# Tuning a minibinder against a Streptomyces uridine kinase family protein

The target, a Streptomyces uridine kinase family protein: MLHLDDLACHRDLFGWTGRLRAQVLEPLGRGTDAHYAPYDWRTCRYGPPRPLPVAPVVLVEGVGAGRRAVRPSLACLLWTDLPAEESWARGRARDGAEQREFWDGWVAAERAHFAADPSRPHAHALVRQLAQGYEVLPGPSAPSATGPSSP

The starting binder: MSKEEKIEKALEVLEEESEKRNSKNRSLVKFFISDILALESGKKEKPIKFDSKKFSKIIAVDHRGGGSGELNDEFIKDFEEIVDEYNKPVK

A model of the two together, with the target as the first chain:
């Protein structure tokens, strides 16, 4: 699985599309292993290249994974359907007051990104939290041809 | 318990929880589960070996920053395990 946090960096929070295309999508599209340099958020440096082997299914996870530039390469898009304010509040609580300035910058960048390039309207499925576990629901772009025969 | 039994039980739990909450999501959960299980059980033509000339199917999970901690991590762990089992070569 690829985590987009490994392709991002502090200086350009949503500027990873070029690295994703060149280091991951193009090699996988040729049927070859991908290699990418993971970003270490603690040291603010890229590590040595990490392999991402070709496989029948490859998962890509991260904020913005369903952006317009990436969507043509996707077989399926899922959206974890947490309200923005609740999602950000949980992240701030996890990271504590020392990360307040980082979170202020992240929230501004994420808000700007999804305002210009929303992913949720294009999701085939939604993932929602339950009291225990989660559920998977039809997304706004779910295929209608397979669903109507079920209750 | 075999790997296949563990996967099938995990998928049954996901389907059961989805059914309790919303009957409409049964079709999408059933779609993902049935496609994976049919390939594993041999109900569909099953790839014996990965053909390096075939393009990978890329599945993305997108979300807001932060709250993806517990919710996304729990879902992603389950989904990655299913995908890893699906990706393993057969014989």

Nothing was measured in the lab: every structure and outcome here was computed.

## Design 1: F75I/E80K

In the binder's third helix, F75 rested against target L78, V127 and Y134, and E80 against target M1. The doubly swapped binder's predicted interaction matched that of the starting design, which remained the incumbent. I75 lost target L78 but kept the other partners, perhaps enough hydrophobic cover, while K80 only grazed target L59.

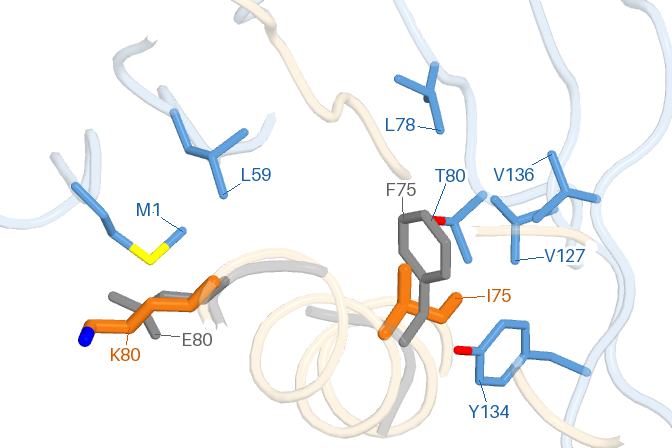
F75I/E80K near target M1, L78, V127 and Y134, with old side chains gray, new ones orange and target residues blue. Each close-up shows one of several predicted models, with close polar atoms joined by dashes; the description keeps to bonds found in a majority of the models.

## Design 2: D35R/S56L

D35, in the second helix, had no steady contact; loop residue S56 hydrogen-bonded to the target's A55 backbone. Carrying both swaps, the binder was predicted to be stronger, and became the incumbent. R35 reached target C76 and hydrogen-bonded to target H124 and the A75 backbone, while L56 met target L28. Arginine's reach plausibly helped, though neither swap was tested alone.

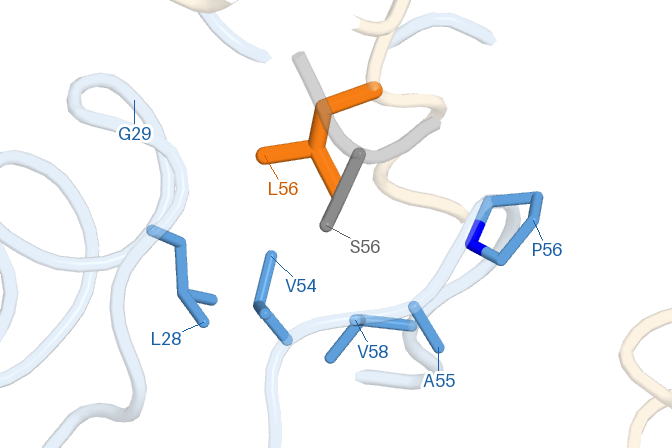
S56L near target L28, A55 and V58.

## Design 3: R35Y/S52T

R35 bridged target A75, C76 and H124; loop residue S52 made no lasting contact. My guess from the model was that this pair weakened binding. Y35 touched target A75 and C76 without the hydrogen bonds, and T52 stayed uninvolved. A rigid, neutral ring may suit this spot less than a flexible, positive chain.

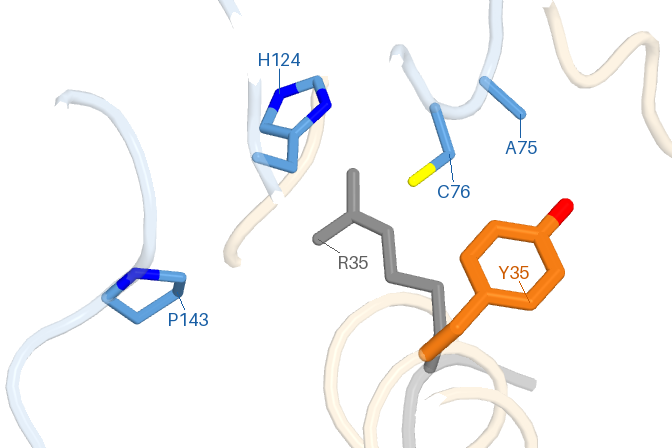
R35Y beside target A75, C76 and H124.

## Design 4: G67N/Y86I

At opposite ends of the third helix, G67 made backbone hydrogen bonds with target S87, and Y86 leaned on target V57. This form was predicted to grip less tightly. N67 touched target L82 but lost the backbone-to-backbone bond, and I86 hardly reached target V57. Crowding at 67 or lost coverage at 86 could be responsible.

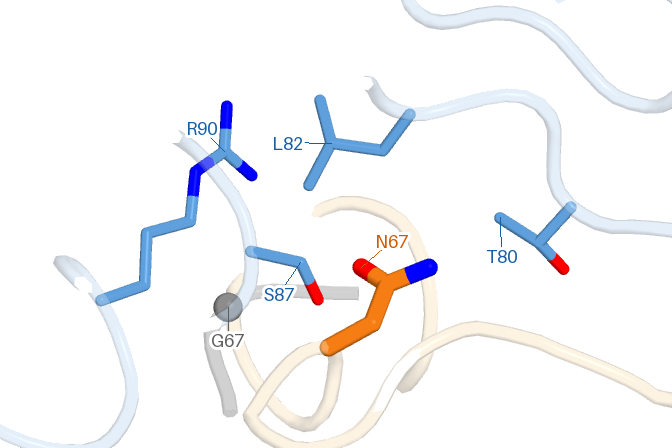
G67N near target L82 and S87.

## Design 5: F50W/L56N

In the loop before the binder's strand, F50 had no steady partner and L56 touched target L28. With these swaps, the modelled association deteriorated. W50 found no partner either, and N56 hydrogen-bonded to the target's L28 backbone. The binder shifted and its second helix lost hydrophobic contacts, which may have outweighed that bond.

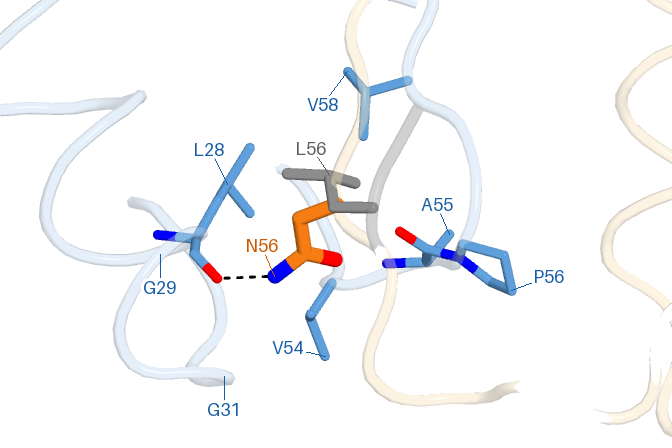
L56N near target L28 and G29.

## Design 6: D51Y/I58F

Loop residue D51 had no stable contact, while I58, on the strand, nestled against target L25 and L74. The variant was predicted to bind worse than the incumbent. Y51 brushed target G29, and F58 reached further, to target L20, V24 and S73 among others. Despite the added contacts, the ring may have been too bulky; the binder's R35 also lost its bond to target H124.

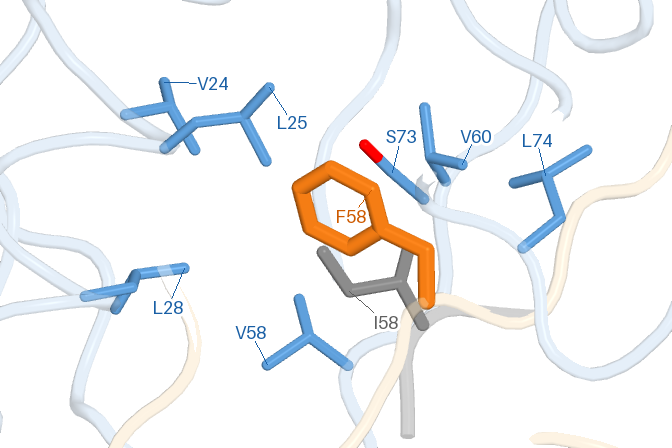
I58F among target V24, L25, S73 and L74.

## Design 7: F55R/I59F

Loop residue F55 skimmed target P56, and strand residue I59 lay against target V57, L59 and C76. The computed interaction was stronger, making this the new incumbent. R55 remained peripheral, while F59 traded target L59 for A75 and kept its backbone bonds. Neighboring binder I58 gained a backbone bond to target C76, so the pair may have seated the strand better.

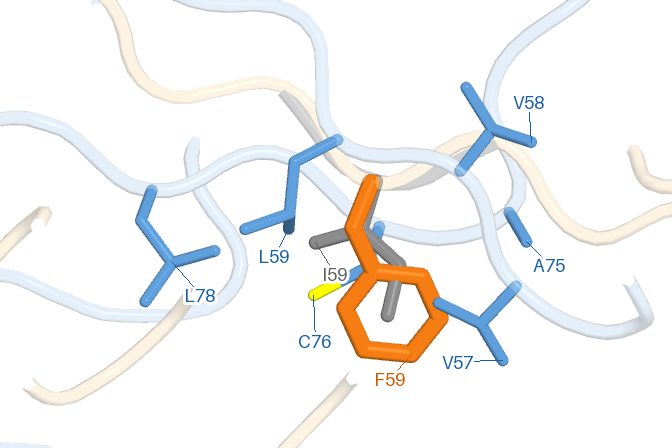
I59F beside target V57, A75 and C76.

## Design 8: F50L/D62E

F50 now touched target A75. D62, ending the strand, hydrogen-bonded to target S119 and the backbone of G64, A65 and G66. The binder was predicted to be no different, so the incumbent stayed. L50 kept its contact and E62 kept those bonds, suggesting that this loop, with its backbone NH groups, accepts either carboxylate.

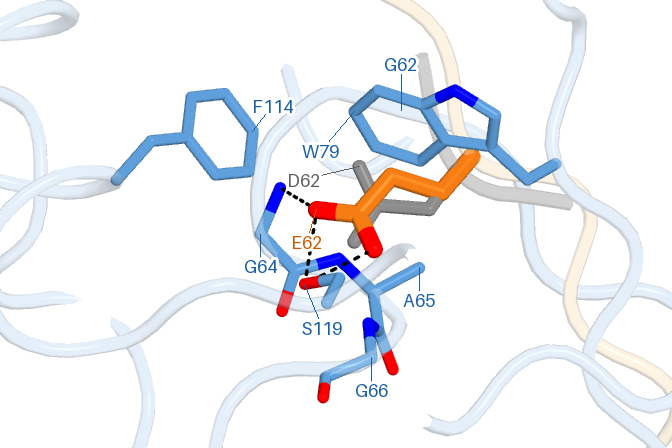
D62E beside target G64, A65, G66 and S119.

## Design 9: F31H/G67P

F31, in the second helix, covered target C76, L78, H124, A125 and V136; G67 bonded to target S87. My reading of the prediction was that these swaps greatly weakened binding. The binder moved, H31 lost the patch, and P67 bonded to target R94 instead. Histidine is more polar than phenylalanine and proline lacks a backbone NH, so either could have done the damage.

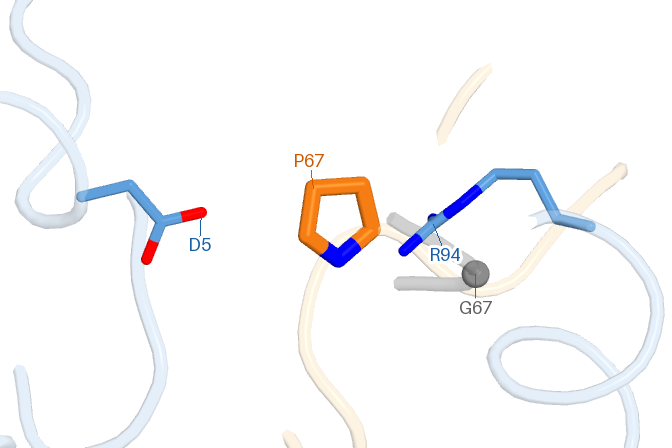
G67P near target D5 and R94, with the old binder laid onto the new pose.

## Design 10: L56S/A60G

L56 touched target L28 and V58, and strand residue A60 touched target A65 and L74. This form was expected to grip just as tightly, and was not kept. S56 bonded to the target's A55 backbone again; G60 lost its side-chain contacts but retained the strand pairing. That hinted that neither original side chain was essential.

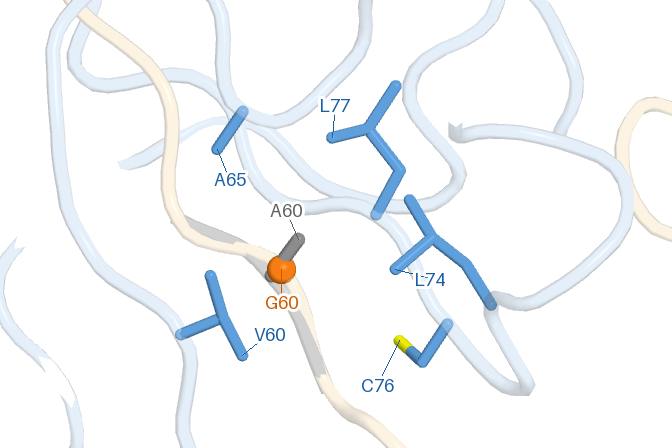
A60G near target A65, L74 and C76.

## Design 11: L28N/F59L

The binder's L28, in the second helix, lay against target Y134 and V136, and its F59 against target V57, A75 and C76. The predicted association deteriorated sharply. The new leucine made contacts like the original isoleucine's, but N28 lost its partners and the binder shifted, pulling its F31 off target C76 and L78. Polar asparagine on a hydrophobic patch was the likelier, though unproven, cause.

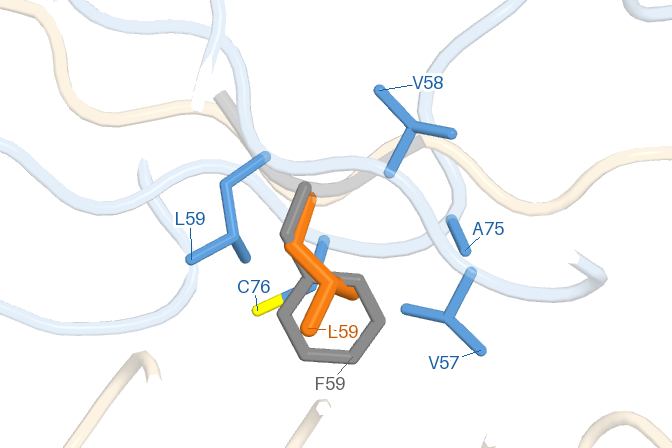
F59L beside target V57, L59 and C76.

## Design 12: R35K/E70I

R35 still bonded to target A75 and H124, while E70, in the third helix, grazed target R90 and R94. The variant was predicted to bind like the incumbent, which stayed. K35 kept only target C76, and I70 had no steady partner. Given the earlier tyrosine, flexibility or positive charge may matter more at 35 than particular hydrogen bonds.

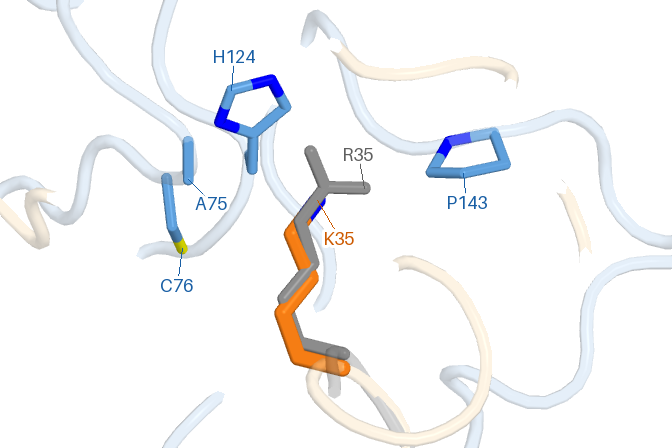
R35K near target A75, C76 and H124.

## Design 13: K24S/L56G

K24, in the second helix, only brushed target Y134; L56 sat against target L28 and V58. Together, the swaps gave a stronger predicted interaction and a new incumbent. S24 settled against target Y134 and hydrogen-bonded to its backbone, while G56 made only glancing contacts. The short hydroxyl may have anchored the helix, or glycine may have relaxed the loop.

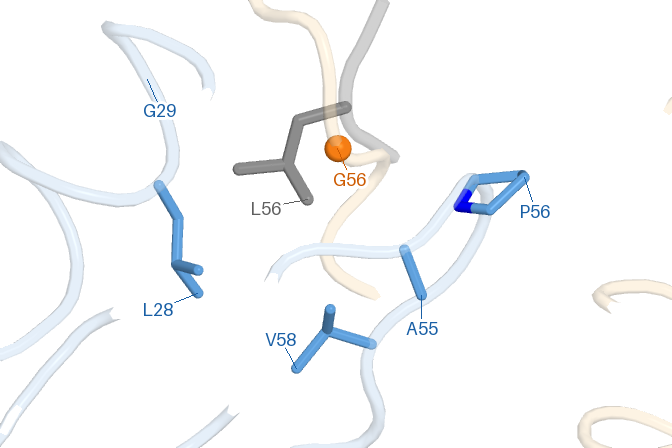
L56G near target L28, A55 and P56.

## Design 14: K57L/I58K

Both strand residues paired with the target's backbone, K57 also touching target A75, and I58 target L25, V58, V60 and L74. The binder was probably no different in modelled strength, so nothing was carried forward. L57 added target V57, and K58 lay along target L25, L28 and L74. The backbone bonds survived, and lysine's slim hydrocarbon stem may have substituted for isoleucine.

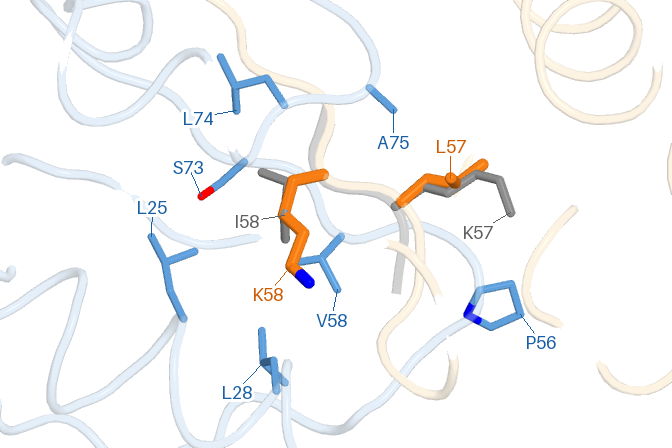
K57L/I58K near target L25, L28, L74 and A75.

## Design 15: K57L/E80K

K57 paired with target P56 and V58, and E80 touched target M1. My guess from the model was that binding was unchanged, leaving the incumbent in place. L57 kept the pairing and K80 kept the contact. As in their earlier appearances, neither position seemed to need its original charge.

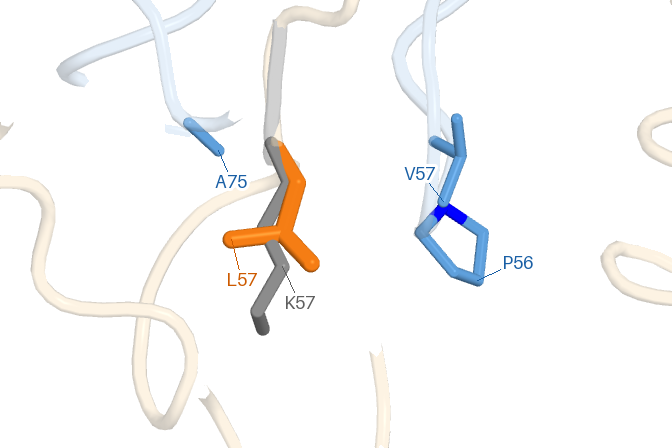
K57L beside target P56, V57 and A75.

## Design 16: A38E/K91S

Neither A38, in the second helix, nor the binder's last residue, K91, had a steady partner. This form was computed to grip just as tightly, and was set aside. E38 skimmed target P143 and S91 stayed clear, so both probably lay too far out to matter.

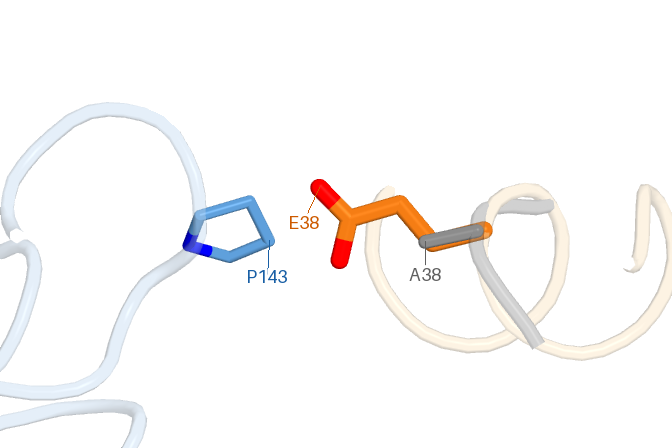
A38E near target P143.

## Design 17: P47H/S68D

Loop residue P47 touched target S141, and S68, early in the third helix, hydrogen-bonded to target S87. The modelled association deteriorated severely. H47 lost its contact, and D68 left target S87 for a salt bridge with R94. The binder's S24 and S27 also lost their bonds to the target, suggesting a wider disruption that the salt bridge could not offset.

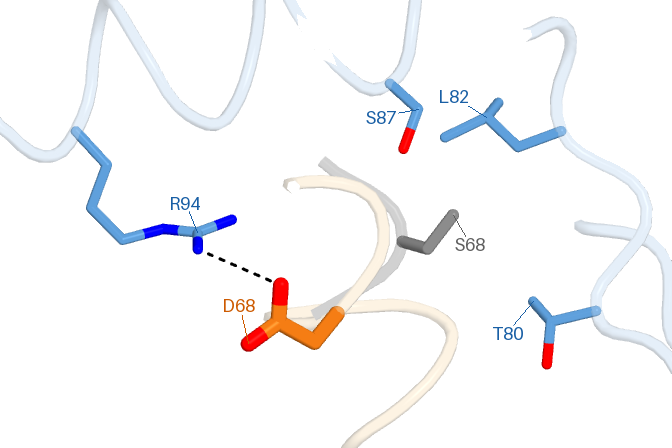
S68D near target S87 and R94.

## Design 18: I48Q/R64K

I48, in a loop, touched target R71. R64, just past the strand, lay against target W79, A84 and F114 and formed a salt bridge with E110. The variant was predicted to bind like the incumbent, and was not adopted. Q48 lost its partner; K64 lost the salt bridge but kept the hydrophobic contacts, which perhaps mattered more.

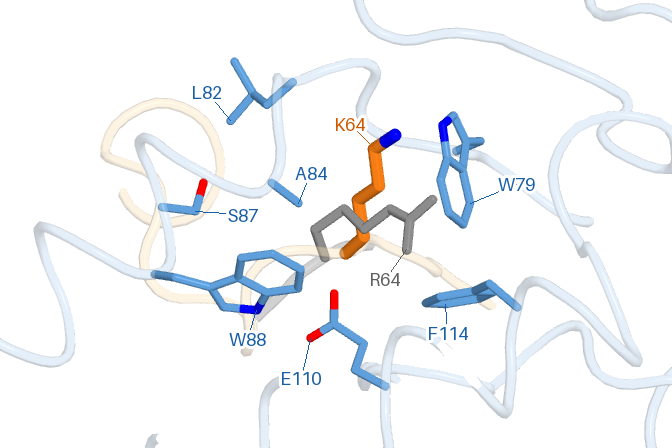
R64K among target W79, A84, E110 and F114.

## What the predictions favor

The best binder was design 13, carrying K24S/D35R/F55R/S56G/I59F and predicted to bind far better than the start.

Its sequence: MSKEEKIEKALEVLEEESEKRNSSNRSLVKFFISRILALESGKKEKPIKFDSKKRGKIFAVDHRGGGSGELNDEFIKDFEEIVDEYNKPVK

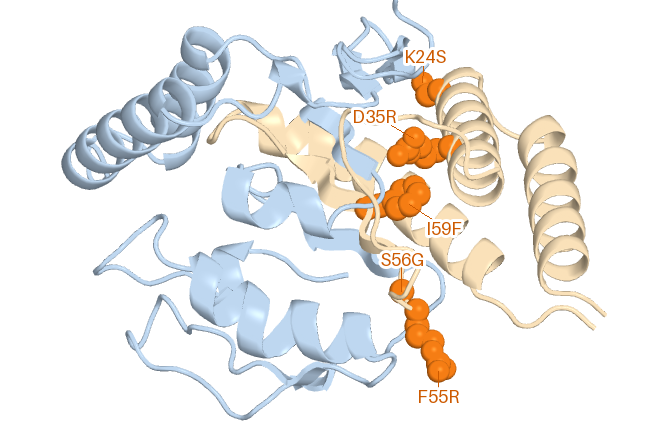
The final complex, with the target pale blue, the binder pale orange and side chains that differ from the start as orange spheres.

Because swaps came in pairs, these preferences are inferences. The predictions favor a binder strand at 57–62 that pairs with the target's backbone along P56–G62 and A75–T80. They favor phenylalanine at 59, a non-aromatic chain at 58 and a carboxylate at 62 facing target G64–G66. Just beyond, arginine or lysine at 64 can lie against target W79 and F114.

On the binder's second helix, they favor hydrophobic L28 and F31 over the patch around target V136, serine at 24 for the target's Y134 backbone, and a flexible, positive residue at 35. The third helix does best starting with G67 and S68 against target S87, and supplies hydrophobic side chains at 75, 79, 83 and 86. Glycine at 56 belongs to the best combination, while 38, 57, 80 and 91 look tolerant.

The changes to avoid are those found in designs with weaker predicted binding, chiefly polar residues at 28 or 31, larger residues at 67, aspartate at 68, histidine at 47, and aromatic rings at 35 or 58.